Scientist: The target is the myosin-2 essential light chain from nematodes, with the sequence: MEEQLAECREVFAYFDGKGDERISVQQVGDVLRALGQNPTEAEISRCCANFDKEARLTFEDFVPIFQTVSKVRGKHTPEEFVEGLAHFDKEGNGLINVAELRHLLTTLGERLTDEEVDQLLAGHNDSRGNINISDFIRTVMNS

The starting minibinder is: MTREEYLEIAREAMRQAKSDGRVRIIASVAVIAFVGLGVFPPEEAEREIRRVAEEVLEERRRN

The predicted pose of the binder on its target:
Amino acid sequence: MEEQLAECREVFAYFDGKGDERISVQQVGDVLRALGQNPTEAEISRCCANFDKEARLTFEDFVPIFQTVSKVRGKHTPEEFVEGLAHFDKEGNGLINVAELRHLLTTLGERLTDEEVDQLLAGHNDSRGNINISDFIRTVMNS
Amino acid sequence: MTREEYLEIAREAMRQAKSDGRVRIIASVAVIAFVGLGVFPPEEAEREIRRVAEEVLEERRRN
């Protein structure tokens, strides 16, 4: 606890460019990453929902955010899974076609049923029939 | 990175699973990913990752 808070304070102070013992809401993600976390933008937004975009956070404001992010994640999302699926991203934009992903899930590995794939993909399709690879992997690991 | 190191990544991912069904889903994703990376041919990826998945499921039964 004390050792972790000491590191947390040192990193926080490094990002305090104004020297007023505060960081901006926009810096929260960078501070978390410097502390070894890998939060999504959605997680950062959720943790910062009570602050205006222009707010400046004290260390006491930041500590609960760090504790929430580190507690909720538990384990790192494997980059190797994201990189592997990126091979199937023909446009190189971080998206995979839903029909292609369904084909892969039903023909390789455990060969999931279409019903299992429907449940897994629920809520992930964009209007063009594509899925964000990183979001998909996080869903696989966390739900 | 070696094939064994990739299999350990898959094993650790499967250990995070909240249920046996989630172990299966993670295993399927690992096969797709490792085939995409070119680490294993498809049949070999399926065999090795299924073996690791069975080991993880056995661990869960003992705990």

Colleague: All structures and binding outcomes here are predictions from computed complexes, not measurements.

Scientist: The first trial is A53M, in the binder's helix 3. Does it strengthen or weaken the complex?

Colleague: It is predicted to strengthen it, and becomes the reference. Ala53 has no steady contact, whereas Met53 lies against Glu110 in a target loop. The longer side chain probably helps by reaching that glutamate's carbon stem.

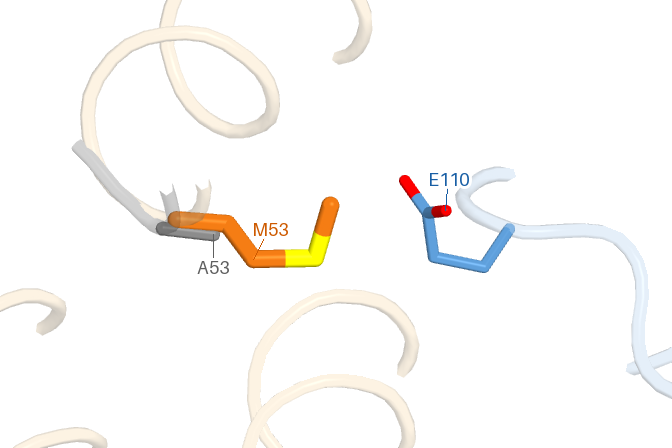
A53M beside target Glu110, with the old side chain gray, the new one orange and target residues blue. Here and below, any dashes link polar atoms that lie close in one sampled model; the text follows the consensus of the predictions, so the two can differ.

Scientist: If the reference acquires Q16D, V29I and M53N, which way does binding move?

Colleague: Downward, by prediction, so the reference stays. Binder Asp16, in helix 1, loses glutamine's contact with target Met141. In helix 2, Ile29 adds target Ile137 to valine's partners, Phe81, Phe136 and Val140. Asn53 hydrogen-bonds to target Glu110 instead of packing, and binder Arg50 loses its salt bridge there. The losses may outweigh the gains, but no mutation is isolated.

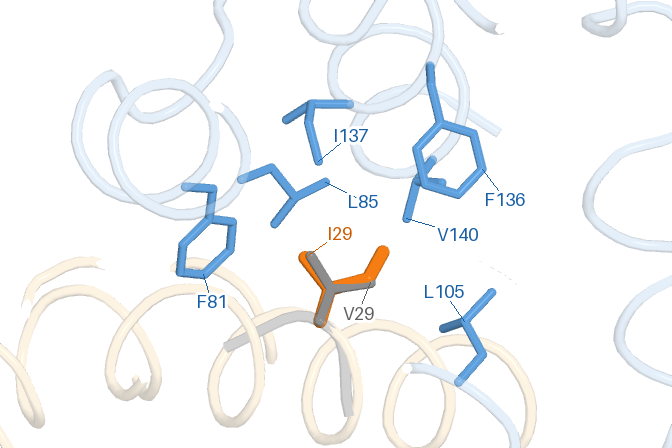
V29I among target Phe81, Phe136, Ile137 and Val140.

Scientist: How do you rate G36A, in helix 2?

Colleague: Neutral for predicted binding, so it is not kept. Binder Gly36 makes a backbone hydrogen bond to target His87, while Ala36 rests against target Gly84, His87 and Phe88. A methyl group apparently fits, in a roughly even trade.

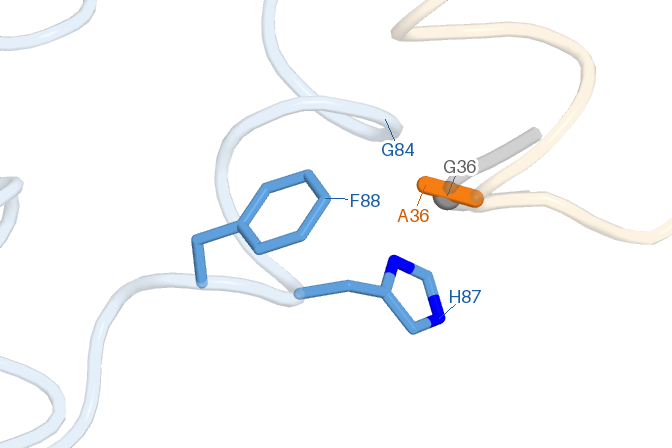
G36A with target Gly84, His87 and Phe88.

Scientist: After I9V, F34L and G36V, does the binder attach better?

Colleague: No, it is modelled to attach far less well, and we drop all three. Binder Val9 shifts from target Glu80 to His76, Thr77 and Phe81. Leu34 only grazes target Phe81, where phenylalanine packed, and binder Ala13 and Ile26 lose that ring too. Val36 meets the same residues as alanine did, but its branching may crowd them and shift the binder.

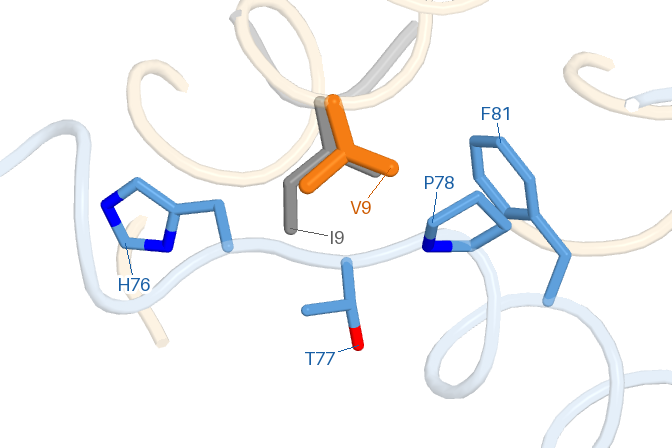
I9V near target His76, Thr77 and Phe81, with the old binder laid onto the new pose.

Scientist: Rank S28I, E46S and M53K together against the reference.

Colleague: They look equivalent in prediction, so the reference holds. Ile28, in helix 2, trades serine's hydrogen bond to the target's Glu110 backbone for packing against Leu105, Arg111 and Leu112. Ser46, in helix 3, still bonds to the target's Gly109 backbone but loses the salt bridge with Arg111. Lys53 forms one with target Glu110. These exchanges may cancel.

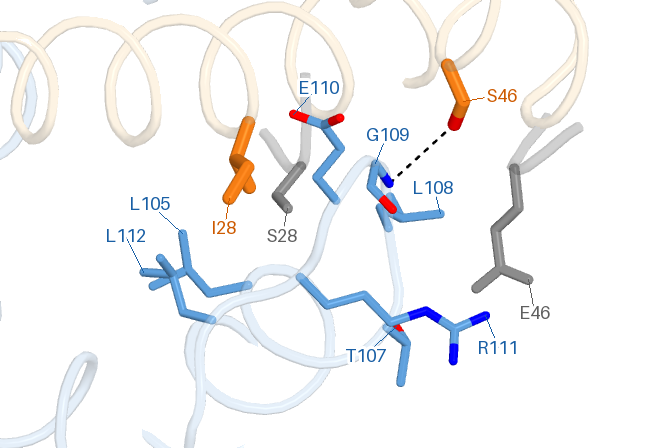
S28I and E46S beside target Leu105, Gly109, Glu110, Arg111 and Leu112.

Scientist: Does a variant with A30M, E46Q and R50P bind less well?

Colleague: Yes, far less well in the model, and it is set aside. Met30, in helix 2, keeps target Phe81 and adds Met141, but binder Ala13 loses both. Gln46 lies against target Leu108, giving up Gly109 and Arg111. Pro50 cannot replace arginine's salt bridge to target Glu110 and, lacking a backbone NH, may also distort helix 3.

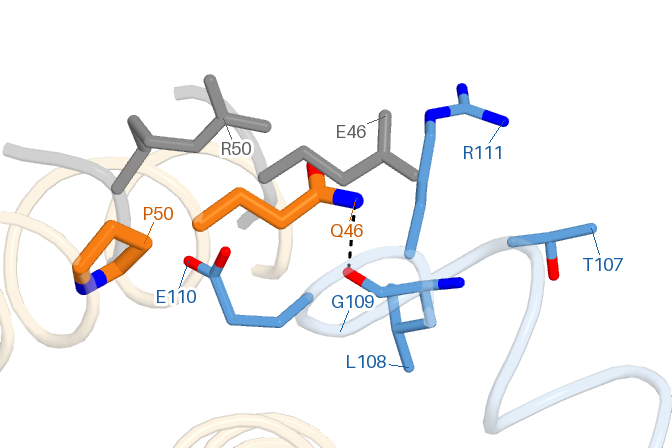
E46Q and R50P near target Leu108, Gly109, Glu110 and Arg111.

Scientist: Does S28T alone strengthen or weaken the complex?

Colleague: Neither, as computed, so the reference is unchanged. Binder Thr28 keeps the hydrogen bond to the target's Glu110 backbone and also reaches Leu105. Its extra methyl seems to add little by itself.

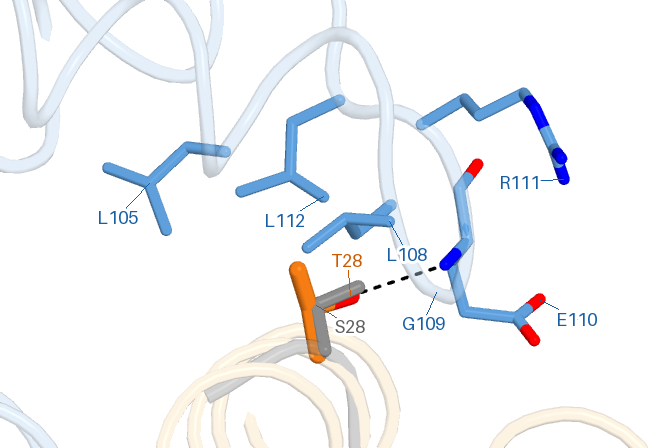
S28T with target Leu105 and Glu110.

Scientist: Suppose the reference takes S28T, F34Y and L37A, all in helix 2. Where does binding go?

Colleague: Upward, the prediction says, and all three carry forward. Thr28 keeps its hydrogen bond and contacts target Leu105 and Gly109. Tyr34 preserves ring packing with target Phe81. Leu37 lay against target Glu80, Glu83 and Gly84, whereas Ala37 just brushes Gly84 and His87. Since S28T alone is neutral, the other mutations or the combination probably matter. Perhaps removing leucine from an acidic patch helps, but the contacts don't settle it.

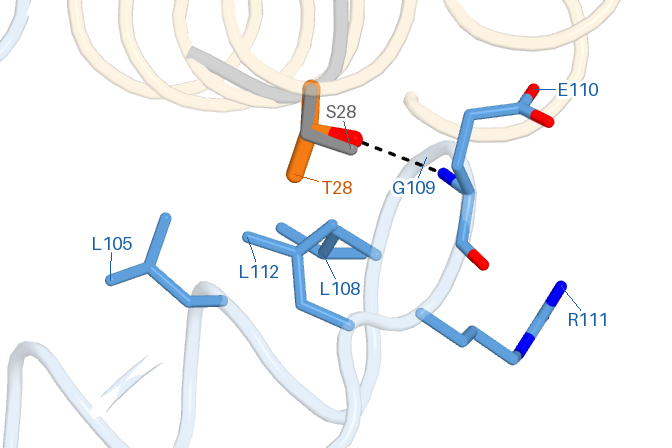
S28T beside target Leu105, Gly109 and Glu110.

Scientist: How would you rate M1R, A13V and E46S?

Colleague: Harmful to predicted binding, so none is kept. Arg1, at the binder's tip, adds a salt bridge to its contact with target Glu80. Val13, in helix 1, keeps target Phe81 and Met141, but binder Gln16 and Ile26 lose Met141, possibly displaced by the extra bulk. Ser46 loses the hydrogen bond to target Gly109.

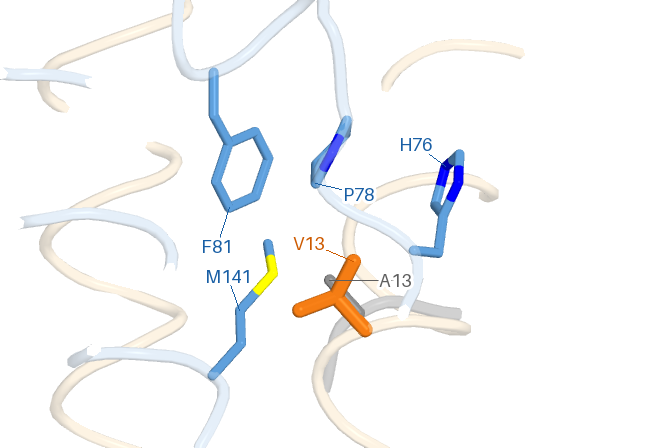
A13V near target Phe81 and Met141.

Scientist: With A27S, G36A and P42V, does the binder attach better?

Colleague: Yes, it is expected to, and this becomes the reference. Ala36 settles against target His87 and Phe88, which glycine only skimmed. Ser27 in helix 2 and Val42 in helix 3 go from no steady contact to grazing target Glu110 and Leu108, respectively. Binder Glu46 regains packing with target Gly109. G36A alone was neutral on an earlier reference, so it cannot simply take the credit.

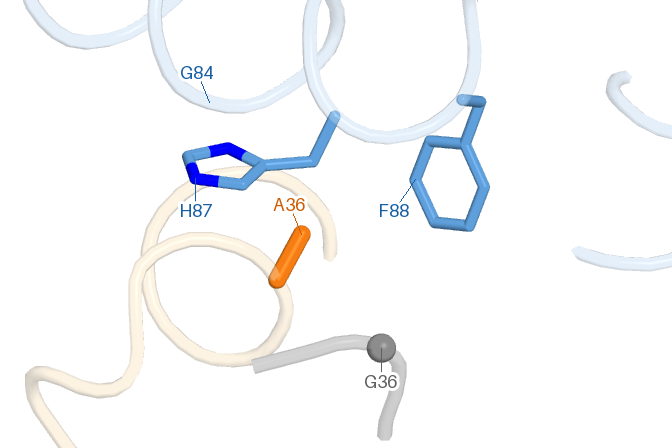
G36A against target Gly84, His87 and Phe88.

Scientist: Which binds more strongly, the reference or a variant with E5N, T28D and A30F?

Colleague: The reference, by a large predicted margin, so it stays. Binder position 5, in helix 1, has no steady contact either way. Asp28 keeps the backbone hydrogen bond but loses target Leu105 and puts a negative charge beside Glu110. Phe30 still meets target Phe81, yet binder Tyr6 and Ile9 leave Glu80, and Gln16 leaves Met141. Both repulsion and crowding are plausible.

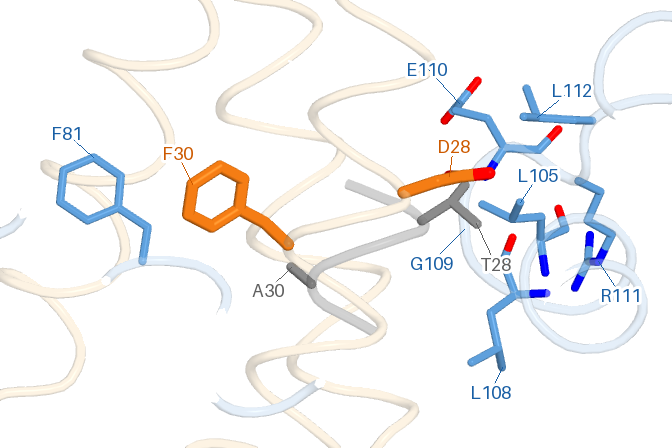
T28D and A30F with target Phe81, Leu105, Gly109 and Glu110.

Scientist: Does the R24Y, I26N and Y34H variant bind less well?

Colleague: Yes, far less well by prediction, and it is dropped. It has no reliable placement, so only the old helix 2 contacts are informative. Arg24 pairs with target Glu110, Ile26 covers Phe81 and Met141, and Tyr34 meets Phe81. Losing a charge pair while making nonpolar contacts more polar may be too much.

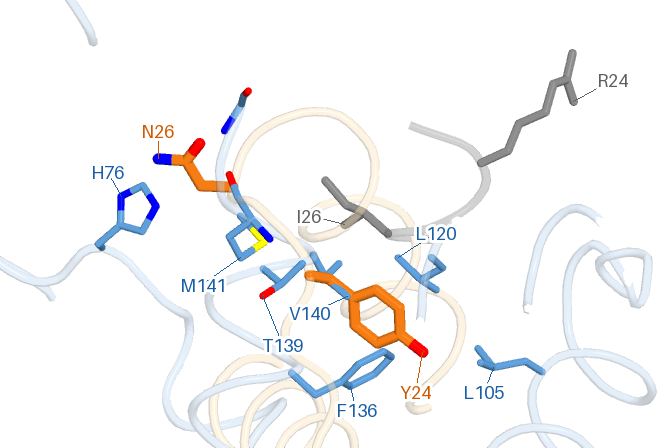
I26N and R24Y near target Leu120, Val140 and Met141, with the variant laid onto the earlier design's pose.

Scientist: Do Y34E, E46K and R50D strengthen or weaken the complex?

Colleague: They greatly weaken the modelled complex, leaving its arrangement uncertain, and are not kept. Binder Glu34 removes the ring that met target Phe81. Lys46 and Asp50 reverse the charges that paired with target Arg111 and Glu110, probably turning attraction into repulsion.

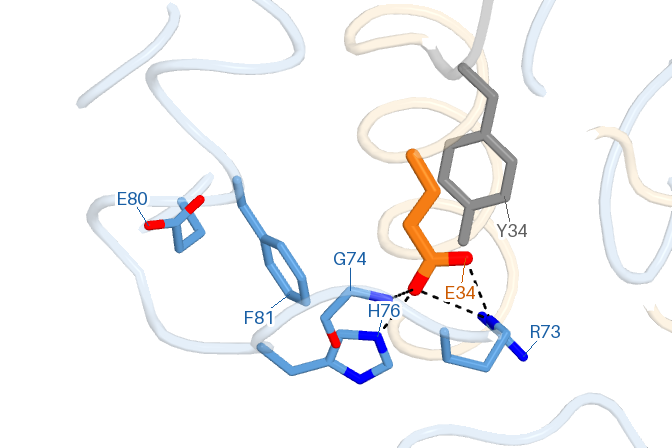
Y34E near target Glu80 and Phe81.

Scientist: If the reference gains R22N, in helix 2, how does binding move?

Colleague: It is predicted to stay flat, so Arg22 remains. Arginine hydrogen-bonds to the target's Thr139 backbone, while asparagine bonds to the backbone of Ser143 and rests against it. A positive charge seems unnecessary here.

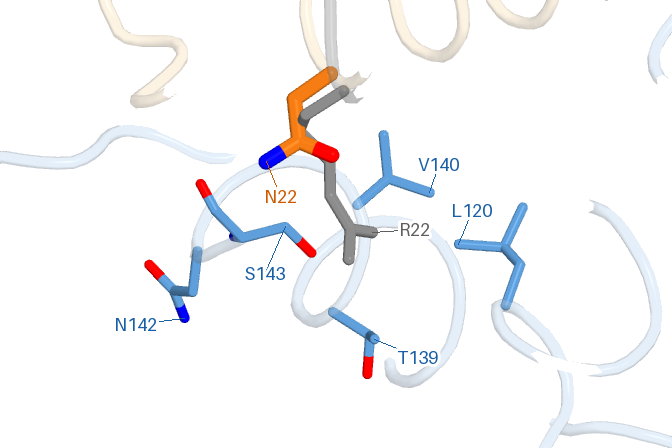
R22N with target Thr139 and Ser143.

Scientist: What is your rating of R22K, A30K and I32D?

Colleague: Very harmful to computed binding, with no dependable pose, so the reference stands. Binder Ile32 sits among target Phe88, Leu104, Leu105 and Leu108, and Ala30 against Phe81. Burying charges there would probably be costly. Lysine at the seemingly tolerant position 22 is a less likely cause.

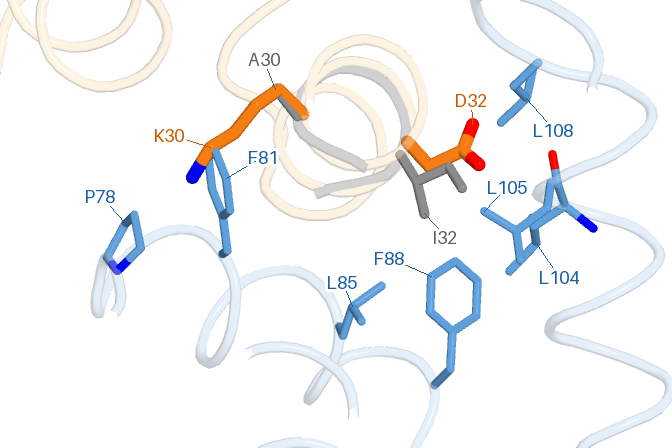
I32D and A30K near target Phe81, Phe88, Leu104, Leu105 and Leu108, with the variant laid onto the earlier design's pose.

Scientist: Does the binder attach better after R15H, R24K and A33L?

Colleague: No, its predicted attachment is far weaker, and none carries forward. Binder position 15, in helix 1, has no steady contact before or after. Lys24 stays positive yet loses the salt bridge to target Glu110. Leu33, in helix 2, adds target Leu85 to Phe81 and Gly84, but binder Ile9, Gln16 and Ile26 lose contacts. Leucine may wedge the surfaces apart.

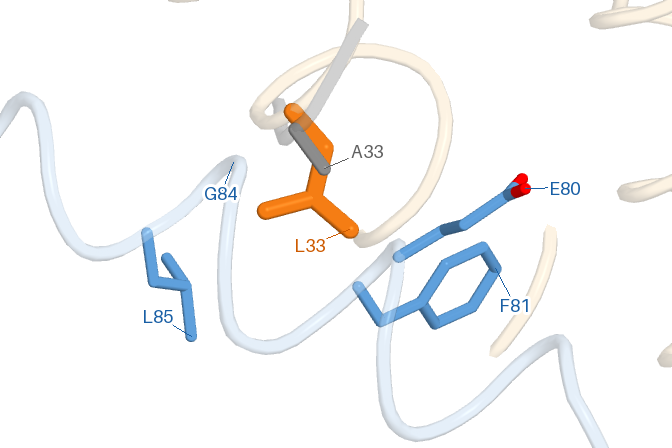
A33L with target Phe81, Gly84 and Leu85.

Scientist: How does a variant with I9E, I32W and M53N rank against the reference?

Colleague: The reference is predicted to bind far more strongly, and stays. Binder Glu9 replaces packing on target Glu80 with a nearby like charge. Trp32 hydrogen-bonds to the target's Leu104 backbone but loses Leu105, and binder Val29 loses target Val140, suggesting the ring is too large. Asn53 again swaps packing on target Glu110 for a hydrogen bond.

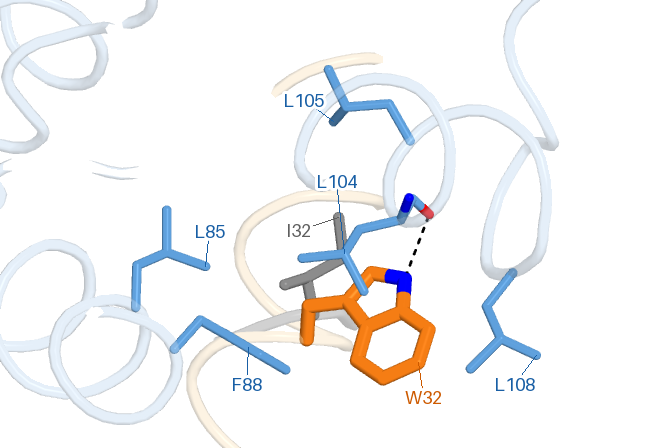
I32W among target Phe88, Leu104, Leu105 and Leu108.

Scientist: Which design is best overall?

Colleague: The one carrying A27S, S28T, F34Y, G36A, L37A, P42V and A53M. It is predicted to bind far better than the start, with a confidently modelled interface. Its sequence is: MTREEYLEIAREAMRQAKSDGRVRIISTVAVIAYVAAGVFPVEEAEREIRRVMEEVLEERRRN

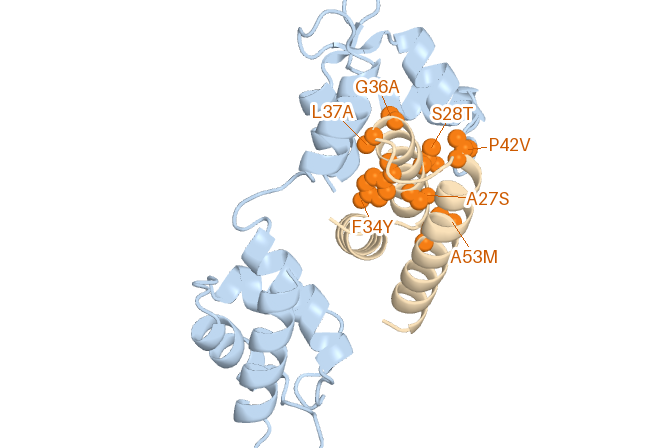
The whole final complex, with the target pale blue, the binder pale orange and side chains that differ from the start as orange spheres.

Scientist: What does this target want from a binder?

Colleague: The predictions favor a nonpolar face on helix 2, though much of the evidence comes from combined mutations. Binder Ile25, Ile26, Val29 and Ile32 supply medium-sized side chains for the target's hydrophobic surface, including Phe81, Phe88, Leu105, Val140 and Met141. Alanines fit at binder positions 13, 30, 33 and 36, and an aromatic ring at 34 meets target Phe81. Binder Tyr6 and Ile9 cover target Glu80.

Along the target's loop, they favor binder Arg24 and Arg50 pairing with Glu110, a small hydroxyl side chain at 28 bonding to its backbone, and Met53 packing against it, the only mutation to improve predicted binding alone. Binder Glu46 complements target Arg111, while position 22 accepts arginine or asparagine.

They argue against charges on the nonpolar face, acids beside target Glu80 or Glu110, proline within helix 3, and bulky replacements for the closely packed alanines or Ile32.